The starting design is an 81-residue minibinder directed at an immunity 50 family protein from Aliiroseovarius crassostreae. The structures here are predicted, and every verdict on binding is computed from them rather than measured.

Target sequence, possibly one domain of the protein: MTKTSLLSQLPGGNSVIEYFGREPKFHDAEITSIHLAQGAPSRITLHAWNTTNAIDSKGYFLTDKHALVEIEFLSIDRIELSDFDIGHTSIVFSLEFTGSLETTEVSWTSSVGAEGRIVGKGVSISISPRRTDGT

Starting binder sequence: NPAHRYPGGNFSIKEMYEMSERFLEEAERESDVNPEILAIVRRFKEAYEKHGGDFQRIKHLLSDEEWDTLRDVARRIRAQQ

Predicted complex (target, then binder):
Amino acid sequence: MTKTSLLSQLPGGNSVIEYFGREPKFHDAEITSIHLAQGAPSRITLHAWNTTNAIDSKGYFLTDKHALVEIEFLSIDRIELSDFDIGHTSIVFSLEFTGSLETTEVSWTSSVGAEGRIVGKGVSISISPRRTDGT
Amino acid sequence: NPAHRYPGGNFSIKEMYEMSERFLEEAERESDVNPEILAIVRRFKEAYEKHGGDFQRIKHLLSDEEWDTLRDVARRIRAQQ
């Protein structure tokens, strides 16, 4: 039996999976904004990347595949948000998509900062590669 | 232009070790620490010490998921500073 992830079924989901080369958990992603609206779309924006199994000359883990990822909800049915601190960037431990295409739950835990879940309709995702060298 | 390494979130292997030591010190005073997380952190600390911080020898001793757990622990400890 073939298992198909919900992310792969969302509009834009296949592009995100193709970019990272696997279904991302968004580990260490930074939440750059959460925009909540009634009567208009809501959005979560992430700066995401892949931490490689390599270190640089100073001993820091190398990263690649940096991107801005936006998750859009045409409407929100429910939101639960905790540990929000406007003085700190939220850093995701893991983010998951569950439910159905009709009603999608986006839930995440964070190492630091805001974590929670958003249940909504008309959910889509997009990705924009981010250059770290300024070109 | 040098590539930006990481806004706010990156660790060196040495920093990971230092945060692991602090985590274990705090865990000695707490009764509700997850034993699976404790085991991962202890294995990393012991491997780091055994191999003198040589990442090439340490990297294969933990799974990708275990490395994610270590980074989570390190971030939580650093946030307390």
């Amino acid at each position: 039996m073939t298992k198909t992830s919900l992310l792969s079924q969302l509009p834009g989901g296949n592009s995100v999976i193709e970019y990272f080369g696997r279904e991302p958990k968004f580990h260490d992603a930074e939440i750059t904004s959460i925009h909540l609206a009634q009567g208009a779309p809501s959005r979560i924006t992430l700066h995401a990347w892949n931490t490689t199994n390599a270190i640089d000359s100073k001993g820091y883990f190398l990263t690649d595949k940096h991107a801005l990822v936006e998750i859009e909800f045409l409407s929100i049915d429910r939101i639960e948000l905790s540990d929000f601190d406007i003085g700190h960037t939220s850093i995701v431990f893991s983010l998951e998509f569950t439910g159905s295409l009709e009603t999608t739950e986006v839930s995440w835990t964070s190492s630091v900062g805001a974590e929670g879940r958003i249940v909504g309709k008309g959910v889509s995702i997009s990705i924009s590669p981010r250059r770290t060298d300024g070109t | 232009n040098p590539a930006h390494r990481y806004p706010g979130g990156n660790f060196s292997i040495k920093e990971m070790y230092e945060m692991s030591e602090r985590f274990l010190e705090e865990a000695e005073r707490e009764s509700d620490v997850n034993p699976e997380i404790l085991a991962i952190v202890r294995r990393f600390k012991e491997a780091y010490e055994k191999h003198g911080g040589d990442f090439q020898r340490i990297k294969h001793l933990l799974s990708d998921e275990e490395w994610d757990t270590l980074r989570d622990v390190a971030r939580r400890i650093r946030a307390q500073q």

The binder's N-terminal loop and the start of helix 1 lie along a target loop, where binder Phe11 and Ile13 form backbone hydrogen bonds with target Phe61 and Gly59. Binder Phe55, in helix 3, and Trp67, in helix 4, also rest on Phe61. Helix 4 then crosses the target's strands, with Asp68 and Arg75 forming salt bridges to target Lys25 and Asp28. Each step mutates the template, the best design so far, and is judged against it.

The first step is R76T, which, according to the model, probably impairs recognition of the target severely. In helix 4, Arg76 hydrogen-bonds to the backbone of target Ser110 and packs against Ser111, whereas threonine only grazes Ser111. The binder shifts, losing its Phe11 backbone bond and Asp68 salt bridge. The shorter side chain seems unable to reach across.

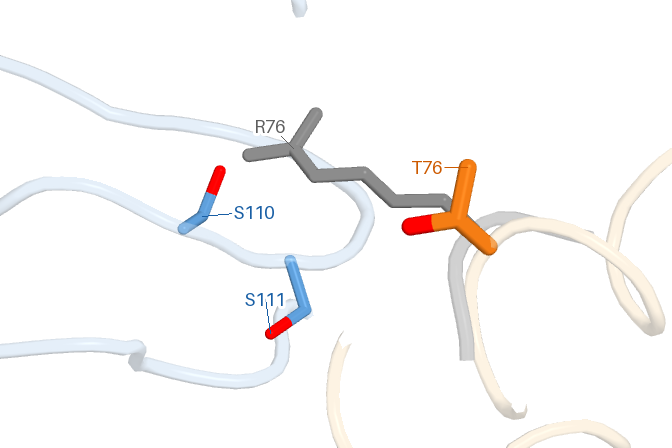
R76T near target Ser110 and Ser111, with the old side chain gray, the new one orange and target residues blue. Here and below, any dashes link polar atoms that lie close in one sampled model; the discussion ignores those that don't recur across predictions.

With A3I, predicted binding stays put. Ala3, in the N-terminal loop, has no steady contact, and isoleucine merely brushes target Thr63, apparently burying too little surface to matter.

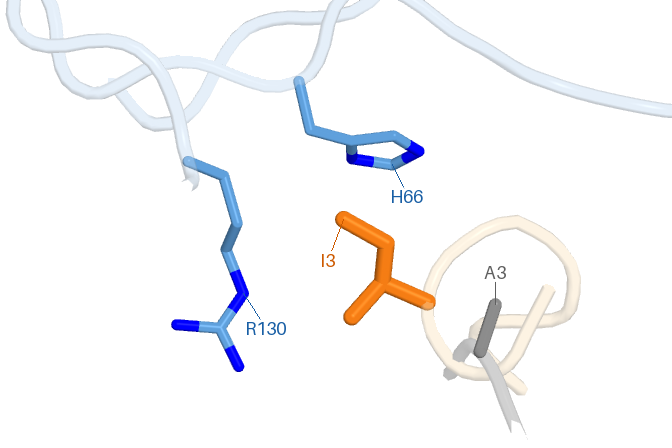
A3I near target His66 and Arg130, with the old binder overlaid on the new pose.

F11Y, placed in the template, shifts predicted binding unfavorably. Tyrosine adds only a hydroxyl, yet this loop residue loses its backbone bond to target Phe61 and just skims Gly59, Tyr60 and Phe61. The longer side chain may disturb the pairing of the two backbones.

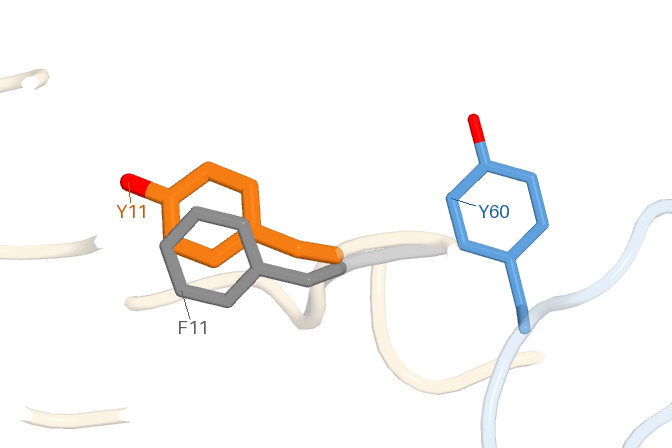
F11Y beside target Tyr60.

For R75Y, the prediction is poorer binding. Arg75 pairs with target Asp28 and packs against Ile91 and Ser111. Tyrosine lies instead against His27, Asp28 and Phe93, and the binder moves. The cause could be the lost charge, the lost packing or the bulky ring.

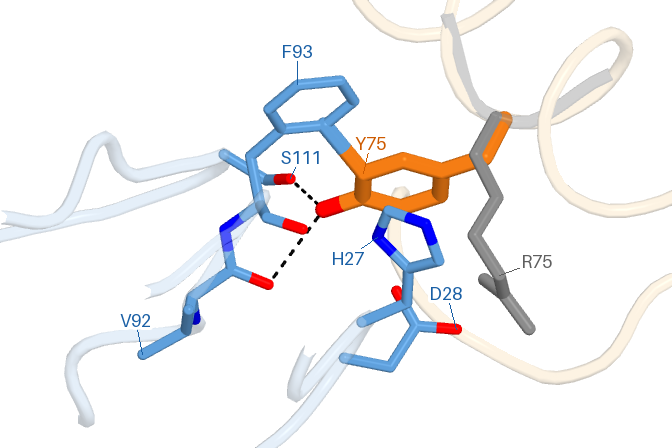
R75Y among target His27, Asp28, Val92, Phe93 and Ser111, with the old binder overlaid on the new pose.

K59R counts as a loss for predicted binding. At this helix 3 position, lysine and arginine both carry a positive charge and make only glancing contact with target Asn53. The contacts do not explain the decline.

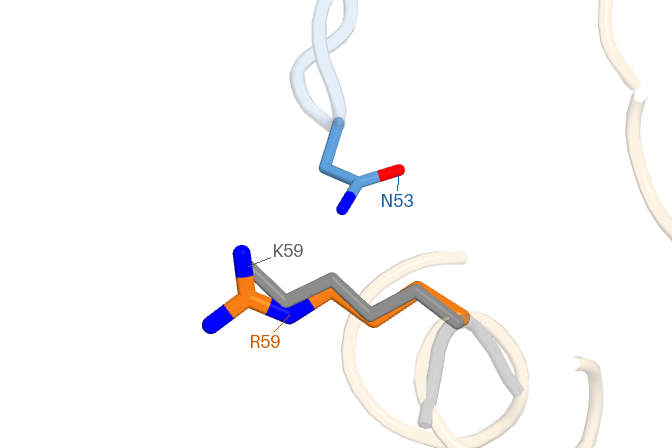
K59R beside target Asn53.

The model's call for A79L is that binding goes down. Near the end of helix 4, leucine packs against target Val112, which alanine only grazes. However, binder Arg75 leaves target Ser111, and the Phe11 backbone bond and Asp68 salt bridge disappear. The added bulk may cost more elsewhere than it earns locally.

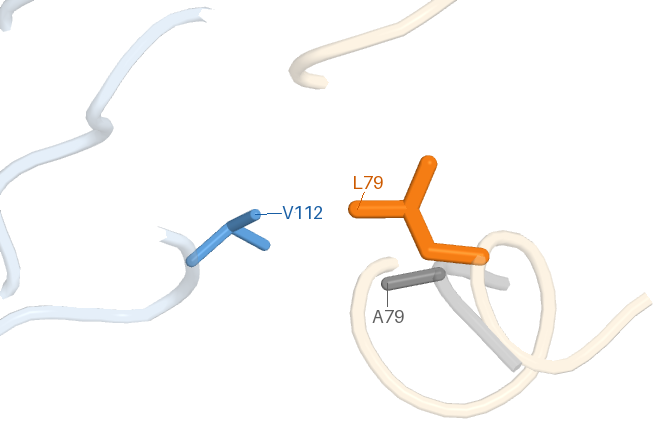
A79L beside target Val112.

In the model, A3V/R76E probably weakens recognition. Valine, like alanine, finds no steady partner. Glutamate reverses the charge at position 76 and trades target Ser110 and Ser111 for Phe93 as the binder shifts. The earlier results make R76E the likelier cause, although it is not tested alone.

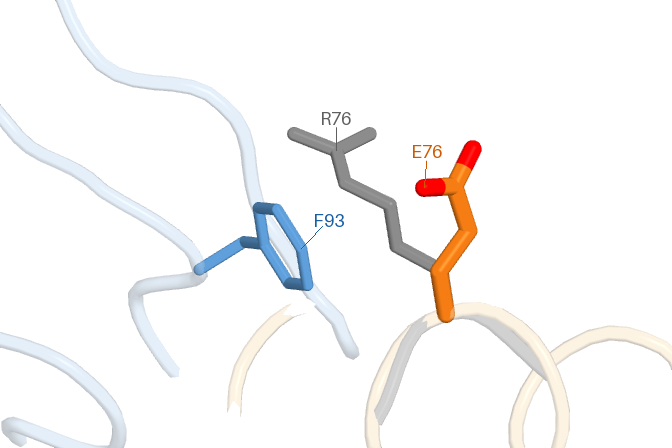
R76E beside target Phe93, with the old binder overlaid on the new pose.

With D72E, predicted binding falls. Both acids at this helix 4 position pack against target Phe93 and Ser111 and hydrogen-bond to Ser111, so the local contacts offer no explanation. Binder Asp68 loses its salt bridge, perhaps because the extra methylene nudges the helix.

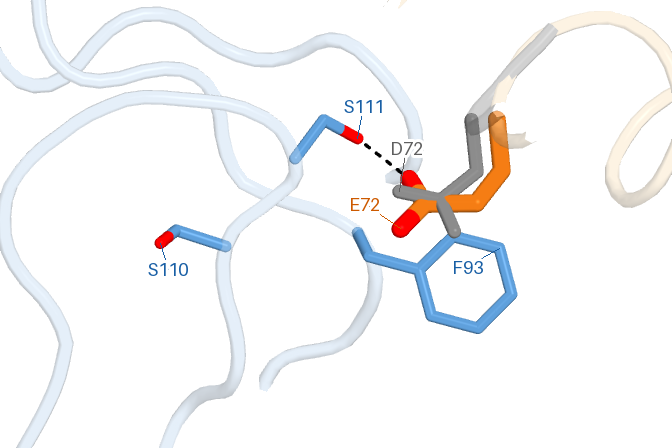
D72E near target Phe93, Ser110 and Ser111.

Placing E15M in the template leaves predicted binding about where it was. Glutamate and methionine both rest on target Tyr60 from helix 1, suggesting that this contact needs no charge. The template is still the starting design.

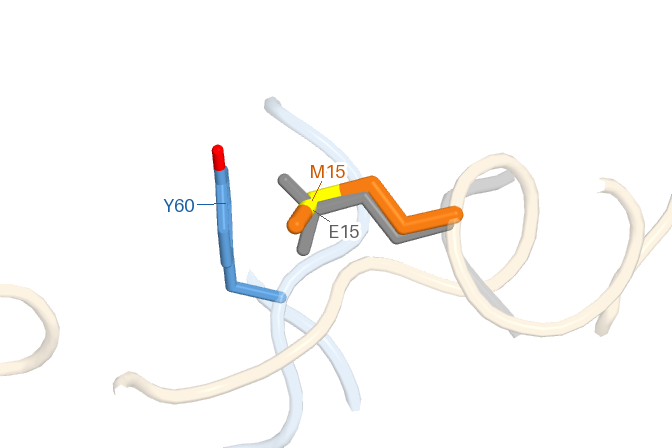
E15M beside target Tyr60.

For I13V, the model reports improved binding. Valine keeps the backbone bond to target Gly59 and adds packing against Phe61, as does binder Asn10. Removing one methyl group may let the start of helix 1 settle more snugly on the target loop. The mutation joins the template.

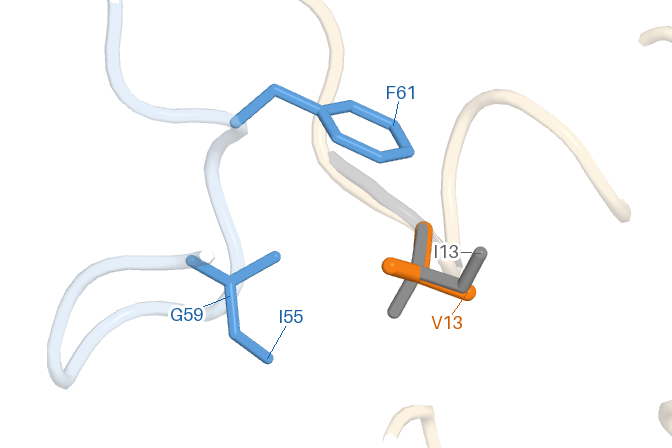
I13V near target Ile55, Gly59 and Phe61.

F55W/D72H rates as a gain for predicted binding. Tryptophan retains phenylalanine's packing on target Ile55 and Phe61 and adds a hydrogen bond to the Asn53 backbone, something its indole NH makes possible. Histidine preserves aspartate's contacts with target Phe93 and Ser111 while offering a ring in place of a negative charge. Meanwhile, binder Arg76 moves its hydrogen bond to the Ser111 backbone, and Trp67 loses Phe61. Neither mutation can be credited separately, and both are carried forward.

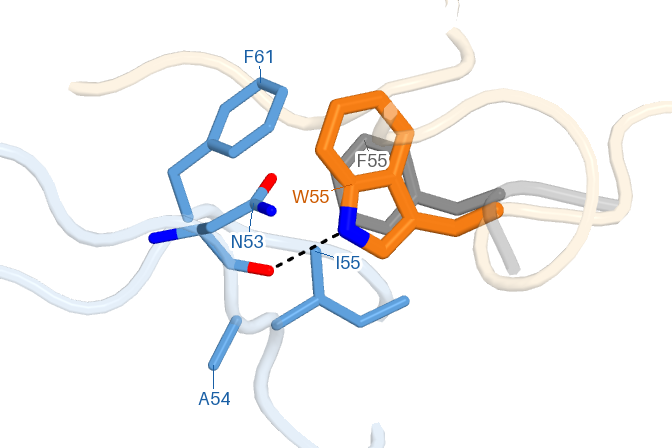
F55W among target Asn53, Ala54, Ile55 and Phe61.

The computed verdict on W67F is that binding is up. In the current template, Trp67 has no steady contact, whereas phenylalanine packs against target Thr51, Asn53 and Phe61. The smaller ring probably fits better now that position 55 holds tryptophan. Farther away, binder Ala3 meets target Leu62, and His4 hydrogen-bonds to Thr63. This design becomes the template.

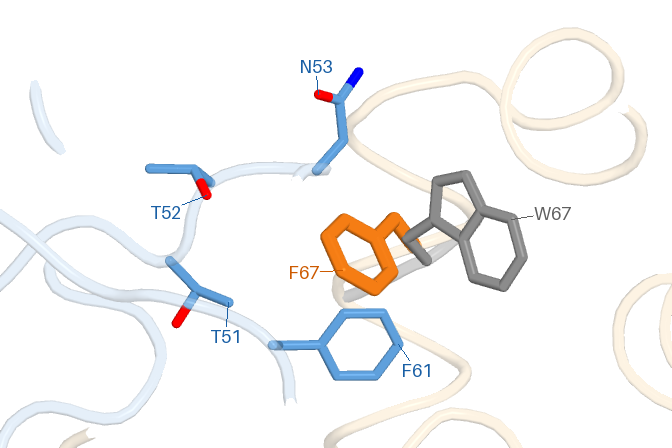
W67F among target Thr51, Thr52, Asn53 and Phe61.

By the model's account, D68T probably leaves recognition intact. In this template, Asp68 has no salt bridge, but packs on target His27 and forms a backbone hydrogen bond with it. Threonine gives up that bond and packs on His27 and Phe93, apparently an even trade. The Ala3 and His4 contacts also lapse, without evident cost.

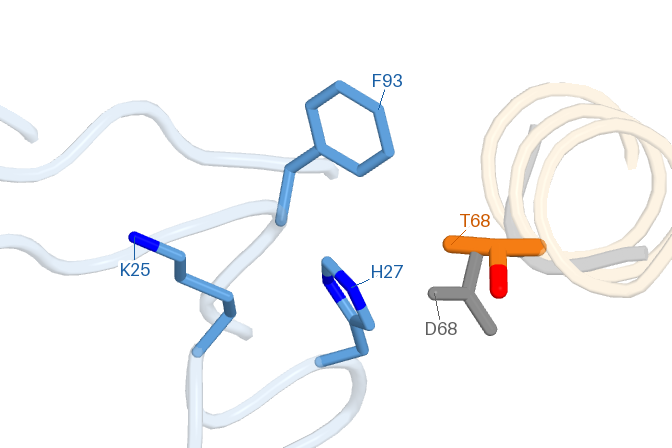
D68T near target Lys25, His27 and Phe93.

With R75I, predicted binding holds steady. Isoleucine cannot pair with target Asp28, but it keeps arginine's packing on Ile91 and Ser111. In this template, at least, the salt bridge appears dispensable.

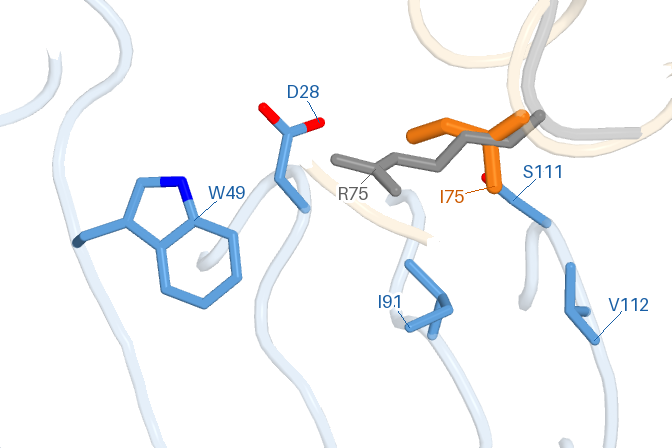
R75I among target Asp28, Trp49, Ile91, Ser111 and Val112.

Introducing F11H/Q56M leaves predicted binding essentially unchanged. Histidine loses phenylalanine's packing on target Phe61 but, unlike the earlier tyrosine, keeps the backbone bond, which may be the more important contact. In helix 3, methionine gives up only glutamine's faint touch on target Ile55.

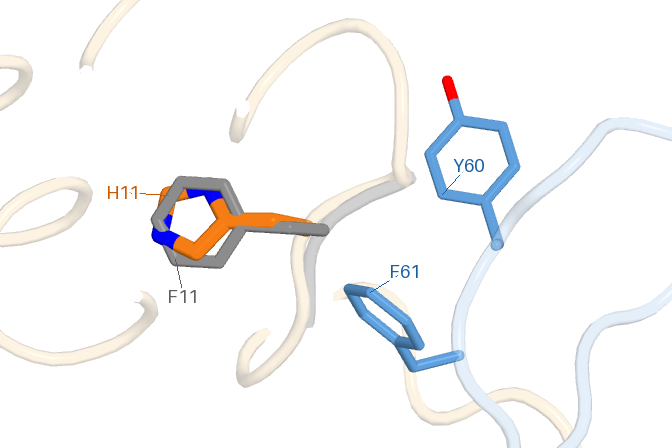
F11H near target Tyr60 and Phe61.

For R75H, the prediction is that binding is unaffected. Histidine replaces the salt bridge to target Asp28 with a hydrogen bond and still packs on Ile91 and Ser111. Arginine, isoleucine and histidine all share this packing, which tyrosine lacked in the earlier template, so fit may matter more than charge.

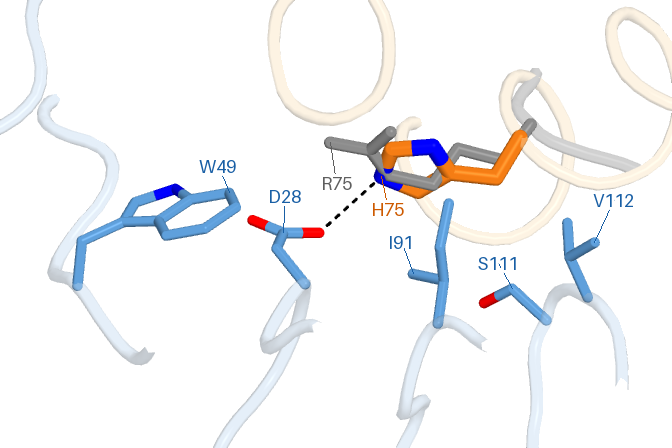
R75H among target Asp28, Trp49, Ile91, Ser111 and Val112.

F67Y/R75K amounts to a heavy loss for predicted binding. Tyrosine gives up phenylalanine's packing on target Thr51 and Phe61 and scarcely reaches Asn53. Lysine keeps the Asp28 salt bridge but leaves Ile91 and Ser111, and the binder shifts. A hydroxyl in a snug site and the lost packing at position 75 are both plausible causes, and this step cannot separate them.

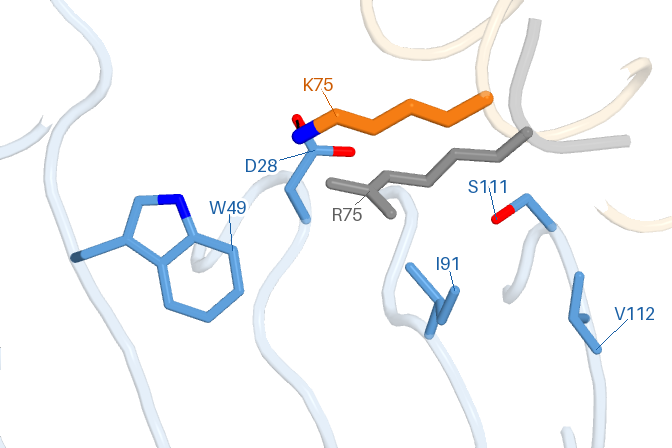
R75K among target Asp28, Trp49, Ile91, Ser111 and Val112.

The best design therefore carries I13V/F55W/W67F/D72H. It is predicted to bind far better than the starting design, and its interface is modelled with confidence.

Final binder sequence: NPAHRYPGGNFSVKEMYEMSERFLEEAERESDVNPEILAIVRRFKEAYEKHGGDWQRIKHLLSDEEFDTLRHVARRIRAQQ

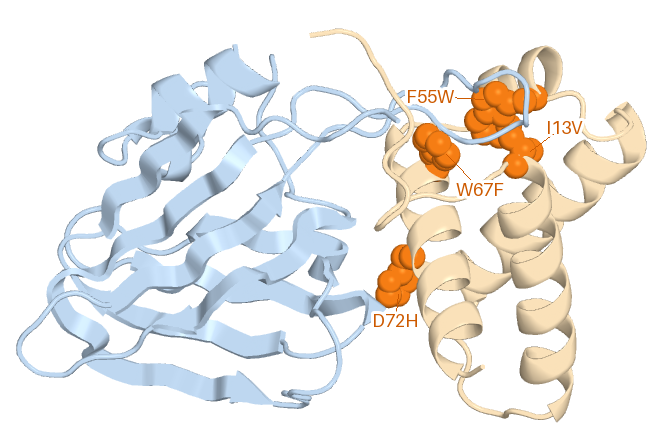
The final complex, with the target pale blue, the binder pale orange and side chains that differ from the start as orange spheres.

For this target, the predictions favor a closely fitted hydrophobic cluster around its Phe61. The binder supplies a compact Val13, a large Trp55 that also hydrogen-bonds to the target's Asn53 backbone, and a mid-sized Phe67. Binder positions 11 and 13 should keep their backbone bonds to target Phe61 and Gly59, with phenylalanine or perhaps histidine at 11.

Along the target's strands, the predictions favor the long reach of binder Arg76, a residue at 75 that packs on target Ile91 and Ser111, and a small residue at 79. His72 suits target Phe93 and Ser111, though its benefit is seen only together with Trp55. Binder positions 3, 15 and 68 tolerate the alternatives tried singly.

The changes to avoid, by these predictions, are threonine and probably glutamate at binder position 76, tyrosine at 11 or 75, leucine at 79, and the pairing of Tyr67 with Lys75. Even the conservative K59R and D72E are disfavored, so similar chemistry does not guarantee a similar fit.